# A helical minibinder on a bacterial protein-tyrosine-phosphatase

The surface covered on this protein-tyrosine-phosphatase from a Clostridiales bacterium combines loops rich in acidic and polar residues with helices bearing prolines, basic side chains and aromatic rings. A minibinder of 91 residues lays three helices across it. The structures and binding effects described here may be plausible, but all are predictions rather than measurements.

Target sequence: MVKVMFVCHGNICRSPMAEYIFSHLVAQKGVQDRILISSSAVSREEIGNDVYPPAKRELKEHGVPCPPRAARRITPREIEEYDYILCMDASNLRYLAAISPLATGKAALFGEYGLQGKEIEDPWYSGRFSRVFDEILLCCQNFLIVLEQKGVFN

Starting binder: MRERELERLLREYRAAAREFKREQNRVYALWSEFEAREEAGIDDEETEAIEEAIVAQLPIDMRARRPYLRVKRAIEAEFDTPAEFEAFIRQ

Each design is made from the template, the best binder so far, and compared with it. All substitutions are in the binder.

## The acidic loop and its surroundings

Changing lysine 72 to tyrosine seems to diminish predicted affinity greatly. In the template, Lys72 on helix 2 forms a salt bridge with the target's Glu45 and a hydrogen bond with its His9. The variant cannot be placed reliably, so its contacts are unknown, but a neutral ring is probably a poor replacement for a flexible cation here.

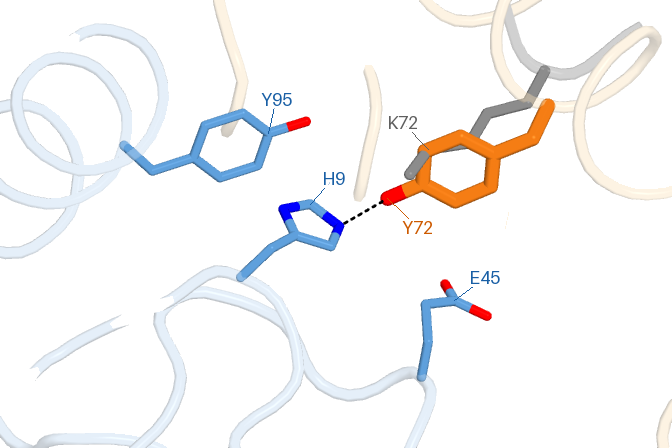
Lysine 72 to tyrosine, with the old side chain gray, the new one orange, and target residues His9, Glu45 and Tyr95 blue. Here and below, any dashes link polar atoms that lie close in one sampled model; the discussion ignores those that don't recur across predictions.

With lysine 21 changed to methionine, the binder is predicted to grip the target worse. Lys21 on helix 1 pairs with the target's Glu46 and donates a hydrogen bond to the backbone of its Glu45. Methionine has similar reach but finds no lasting partner, which suggests that the charged tip is what matters.

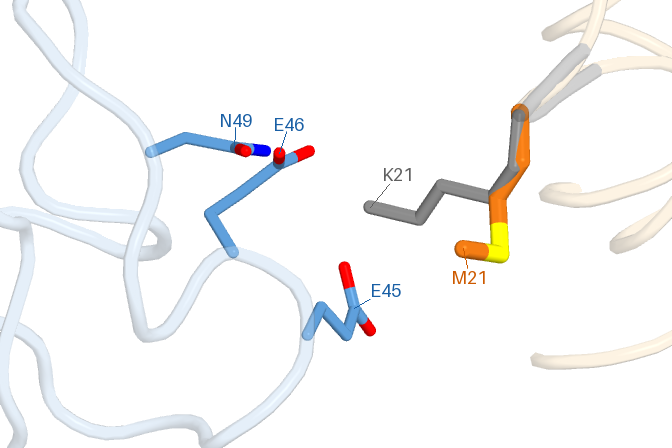
Lysine 21 to methionine, beside target residues Glu45, Glu46 and Asn49.

For proline 82 to tyrosine, the computed effect is unfavorable for binding. Pro82 on helix 3 rests against the target's Tyr95 and Ala98, whereas tyrosine keeps only Tyr95. The binder's Glu86 also loses its salt bridge to target Arg73, so the ring may be too large to sit here without disturbing its neighbors.

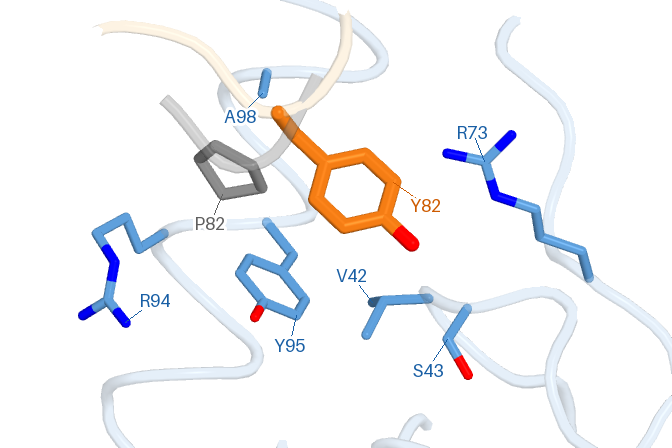
Proline 82 to tyrosine, among target residues including Arg73, Tyr95 and Ala98.

Computationally, the binder carrying lysine 21 to isoleucine and aspartate 61 to leucine binds far less well than the template. The substitutions remove both the lysine's hold on the acidic loop and a hydrogen bond from Asp61, on helix 2, to target Tyr52. No dependable complex emerges, and the damage cannot be divided between them.

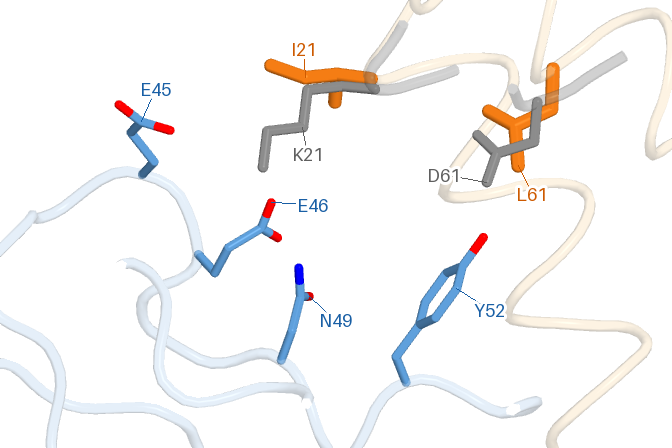
Lysine 21 to isoleucine and aspartate 61 to leucine, laid onto the earlier design's pose, with target residues Glu45, Glu46, Asn49 and Tyr52.

The change of aspartate 61 to phenylalanine alone seems to hurt predicted binding badly. Phenylalanine cannot accept the hydrogen bond from target Tyr52, and the binder's placement becomes uncertain. Either lost polarity or added bulk could be responsible.

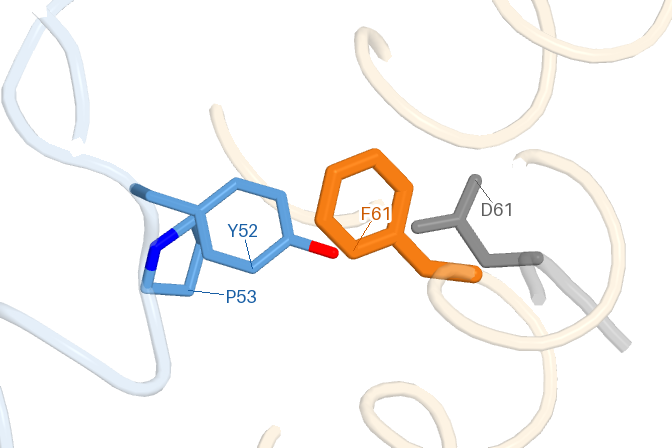
Aspartate 61 to phenylalanine, near target residues Tyr52 and Pro53.

The complex between the target and the proline 82 to valine variant is predicted to be tighter than the template's. Valine touches the same target residues as proline, Tyr95 and Ala98, so the contacts do not explain the gain. A small branched side chain may fit the patch more closely. This design becomes the template.

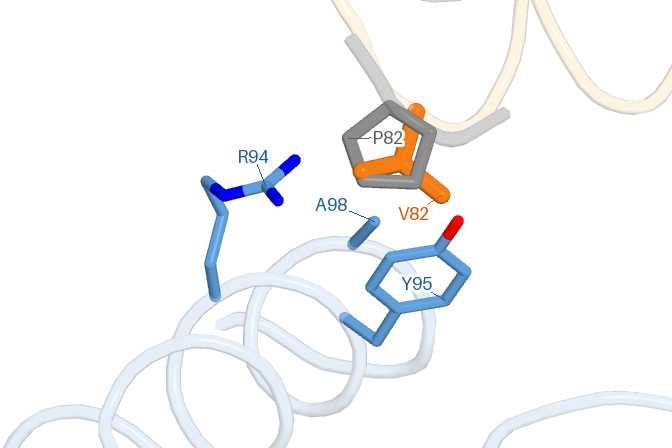
Proline 82 to valine, against target residues Arg94, Tyr95 and Ala98.

## Around the target's Tyr52 and Tyr95

Together, lysine 21 to isoleucine and tyrosine 28 to isoleucine seem to diminish predicted affinity sharply. Tyr28 on helix 1 lies along the target's Asn49, Asp50, Tyr52 and Pro53, and hydrogen bonds to the Asp50 backbone. Isoleucine can reproduce neither that bond nor the charge of Lys21. The variant has no trustworthy bound structure, and either loss may contribute.

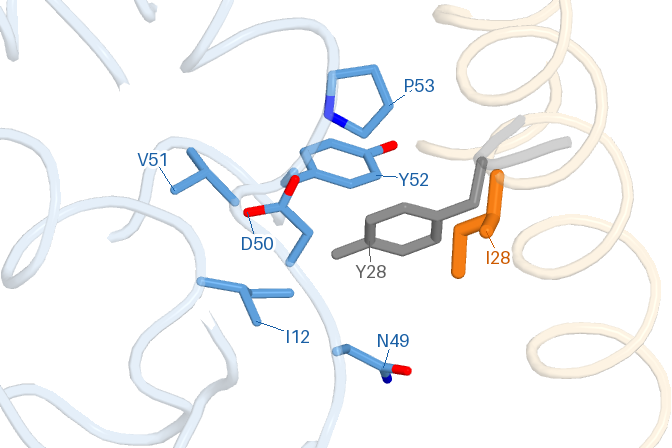
Tyrosine 28 to isoleucine, beside the target segment from Asn49 to Pro53.

With glutamate 86 changed to arginine, the modelled binder grips the target worse. Glu86 on helix 3 forms a salt bridge with target Arg73. Arginine gains a hydrogen bond to the backbone of the target's Val42 and leans on its Tyr95, but brings a positive charge close to Arg73. Trading attraction for repulsion apparently outweighs the new contacts.

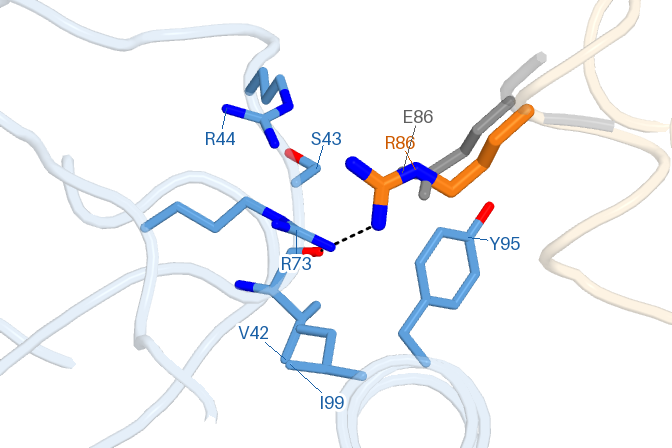
Glutamate 86 to arginine, among target residues including Val42, Arg73 and Tyr95.

For tyrosine 28 to histidine, the predicted effect on binding is strongly unfavorable. The smaller ring still meets the target's Asp50 and Pro53, but gives up Asn49, Tyr52 and the backbone hydrogen bond. Aromatic character alone is evidently insufficient, and the reach and hydroxyl of tyrosine probably both count.

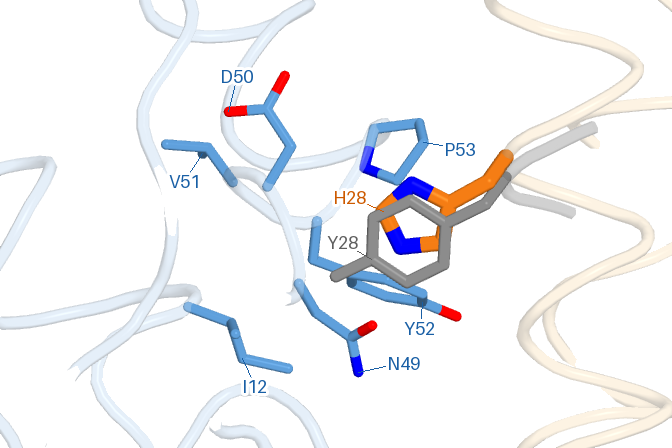
Tyrosine 28 to histidine, with target residues including Asn49, Asp50, Tyr52 and Pro53.

Computationally, the binder carrying aspartate 61 to methionine binds much less well than the template. The carboxylate that engages target Tyr52 is gone, and no reliable arrangement is found. Since flexible methionine fares poorly just as phenylalanine does, the difficulty probably extends to large nonpolar side chains in general.

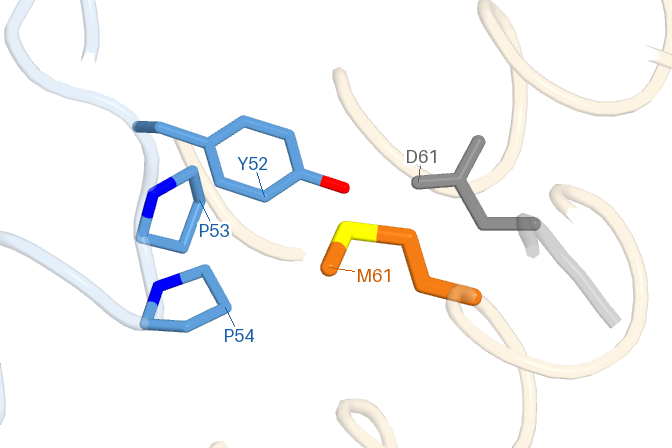
Aspartate 61 to methionine, near target residues Tyr52, Pro53 and Pro54.

The paired change of lysine 21 to tyrosine and tyrosine 28 to tryptophan seems to hurt modelled binding severely. It removes the charge facing target Glu46 and the hydroxyl near target Asp50, while adding bulk at both sites. The bound geometry is too uncertain to interpret, and neither substitution can be singled out.

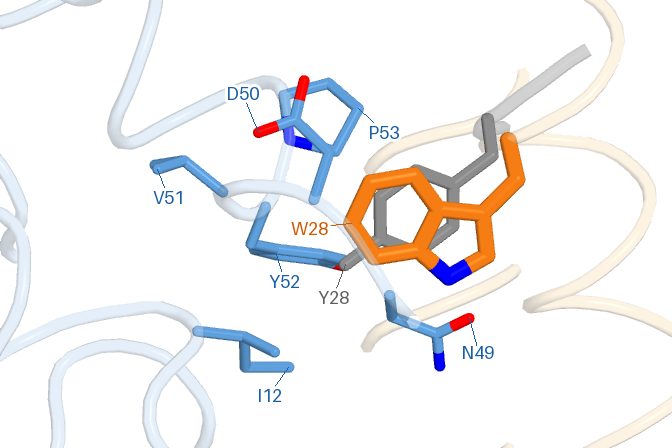
Tyrosine 28 to tryptophan, beside target residues Ile12 and Asn49 through Pro53.

The complex with the valine 82 to glutamate variant is expected to be far looser than the template's. Glutamate retains contact with the target's Tyr95 but loses its Ala98, as tyrosine does at this position. The patch appears to prefer a compact nonpolar group, and a carboxylate may also pay a price for shedding water. Val82 stays.

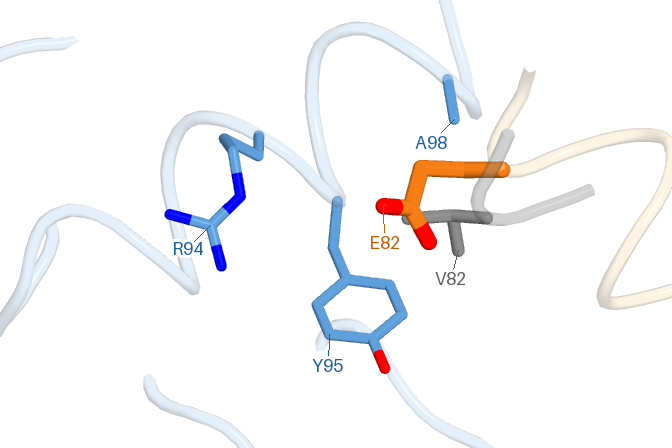
Valine 82 to glutamate, against target residues Arg94, Tyr95 and Ala98.

## The target's basic helix

Changing valine 55 to asparagine seems to enhance predicted affinity. Val55 on helix 2 has no persistent contact with the target, whereas asparagine forms a hydrogen bond with the target's Arg57. An amide oxygen suits a guanidinium group, and this bond, gained without giving up another, is the likely benefit. Asn55 joins Val82 in the template.

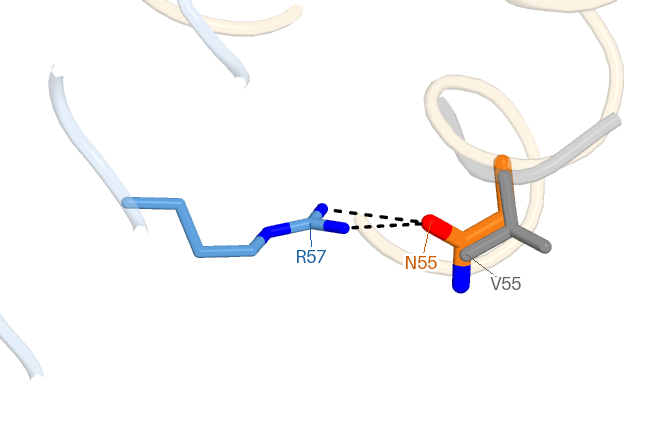
Valine 55 to asparagine, beside target residue Arg57.

With leucine 58 changed to tyrosine, the binder is expected to grip the target worse. Both side chains sit against target Pro54 from helix 2, and the binder's Val27 even gains contact with target Tyr52. The contacts offer no clear explanation, though leucine may simply fit the space better.

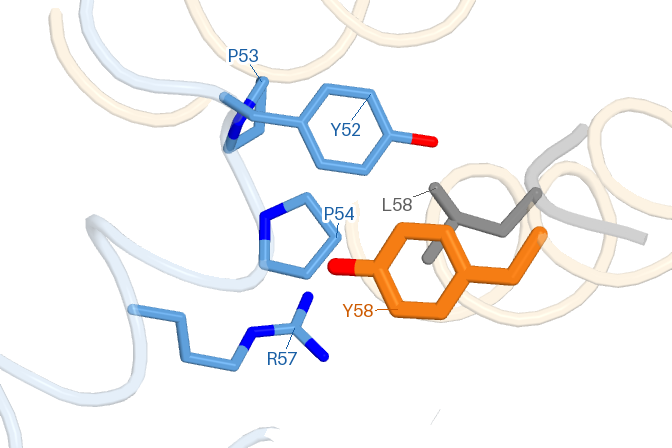
Leucine 58 to tyrosine, near target residues Tyr52, Pro53, Pro54 and Arg57.

For asparagine 55 to aspartate combined with lysine 72 to methionine, the computed effect is unfavorable for binding. Asp55 turns the hydrogen bond with target Arg57 into a salt bridge, but Met72 only grazes the target's His9 and Glu45. Losing the lysine's polar bonds plausibly dominates, in keeping with the tyrosine result at that position, although aspartate's own effect is not isolated.

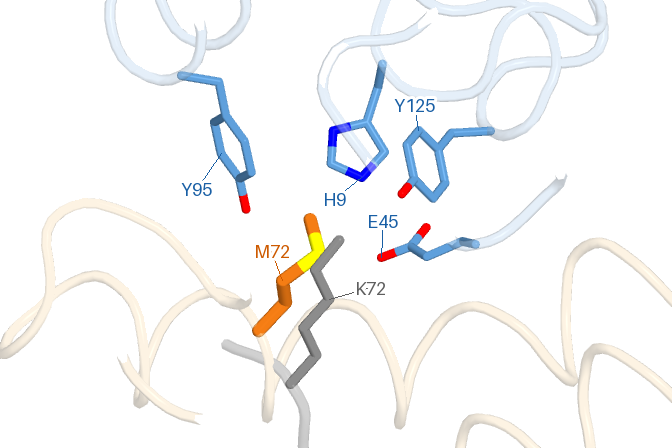
Lysine 72 to methionine, among target residues His9, Glu45, Tyr95 and Tyr125.

The change of glutamate 38 to alanine seems to do essentially nothing to predicted binding. Glu38 on helix 1 forms a salt bridge with target Lys60, which alanine cannot reach. The pair may be worth little because water competes for both charges. The template keeps Glu38.

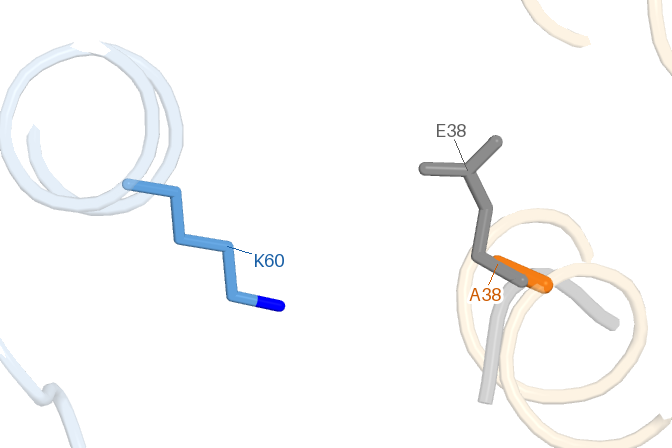
Glutamate 38 to alanine, opposite target residue Lys60.

## Around the target's Trp124

Computationally, the binder carrying methionine 62 to alanine and tyrosine 68 to tryptophan binds better than the template. On helix 2, Met62 only brushes the target's Trp124, Tyr125 and Gly127, and alanine withdraws from them. Tyr68 hydrogen bonds to target Glu45, whereas Trp68 lies against both Glu45 and Trp124 of the target.

The broader indole is a plausible source of the gain, but neither substitution is tested alone. The improvement comes even though the binder's Asp61 loses its bond to target Tyr52 and its Leu69 parts from target Trp124, so that bond alone may not explain the sensitivity of position 61. Both substitutions enter the template.

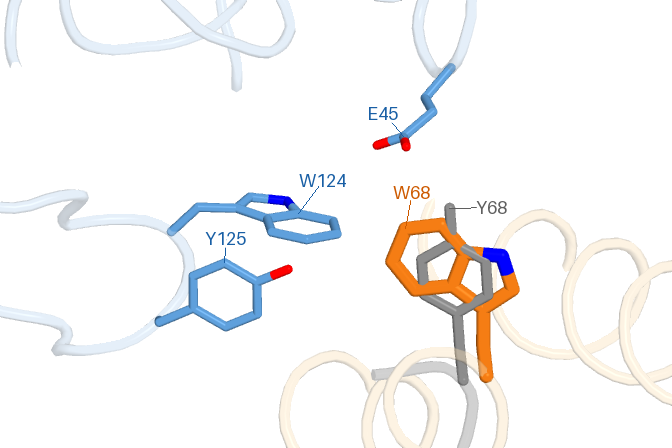
Tyrosine 68 to tryptophan, beside target residues Glu45, Trp124 and Tyr125.

The complex with the variant carrying arginine 65 to alanine and alanine 83 to lysine is predicted to be far looser than the template's. Arg65 on helix 2 lies against target Trp124 and hydrogen bonds to its backbone and to target Tyr52; alanine keeps only the nonpolar contact. On helix 3, Ala83 scarcely reaches target Ala98, while Lys83 puts a positive charge near target Arg44.

Elsewhere, the binder's Lys72 loses its hold on target His9 and Glu45, and its Gln24 loses a hydrogen bond to target Trp124. Gains that include the restored Asp61 bond do not compensate. Lost anchoring and new repulsion could both be shifting the interface.

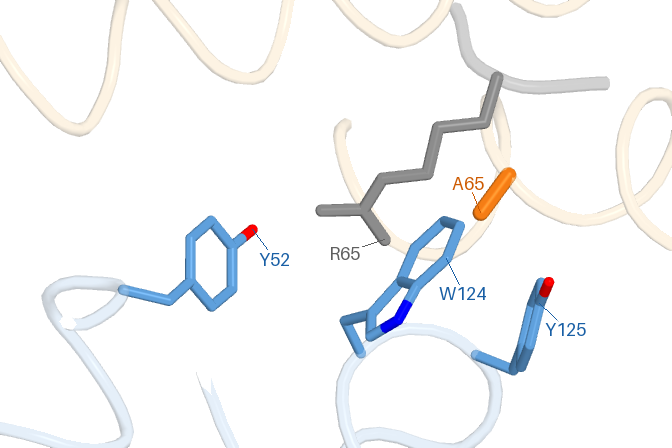
Arginine 65 to alanine, near target residues Tyr52, Trp124 and Tyr125.

## The interface as a whole

The best design carries valine 55 to asparagine, methionine 62 to alanine, tyrosine 68 to tryptophan and proline 82 to valine. Its interface is modelled with confidence, and it is predicted to bind far better than the starting binder.

Final binder: MRERELERLLREYRAAAREFKREQNRVYALWSEFEAREEAGIDDEETEAIEEAINAQLPIDARARRPWLRVKRAIEAEFDTVAEFEAFIRQ

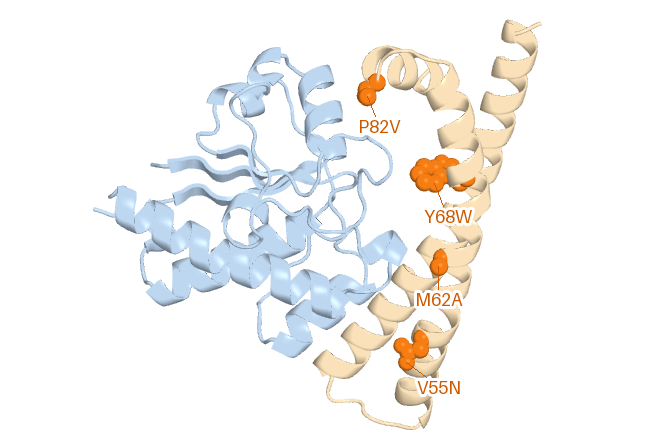
The final complex, with the target pale blue, the binder pale orange, and side chains that differ from the start as orange spheres.

The predictions favor a binder that answers the charges of the target's loops, with lysines at 21 and 72 toward target Glu45 and Glu46, and glutamate at 86 toward target Arg73. Around the target's Tyr52 and adjoining prolines, they favor tyrosine at 28, leucine at 58 and the small, polar aspartate at 61. Arg65 probably helps anchor the binder too, though it is only changed alongside another residue, while the salt bridge from Glu38 appears dispensable.

Predicted gains come from a compact nonpolar valine at 82, a hydrogen bond acceptor at 55 for target Arg57, and tryptophan at 68 together with alanine at 62. The predictions argue against neutralizing either lysine, shrinking Tyr28, placing large nonpolar groups at 61, adding a ring at 58, putting an aromatic or acidic residue at 82, and bringing further positive charge toward the target's Arg44 and Arg73.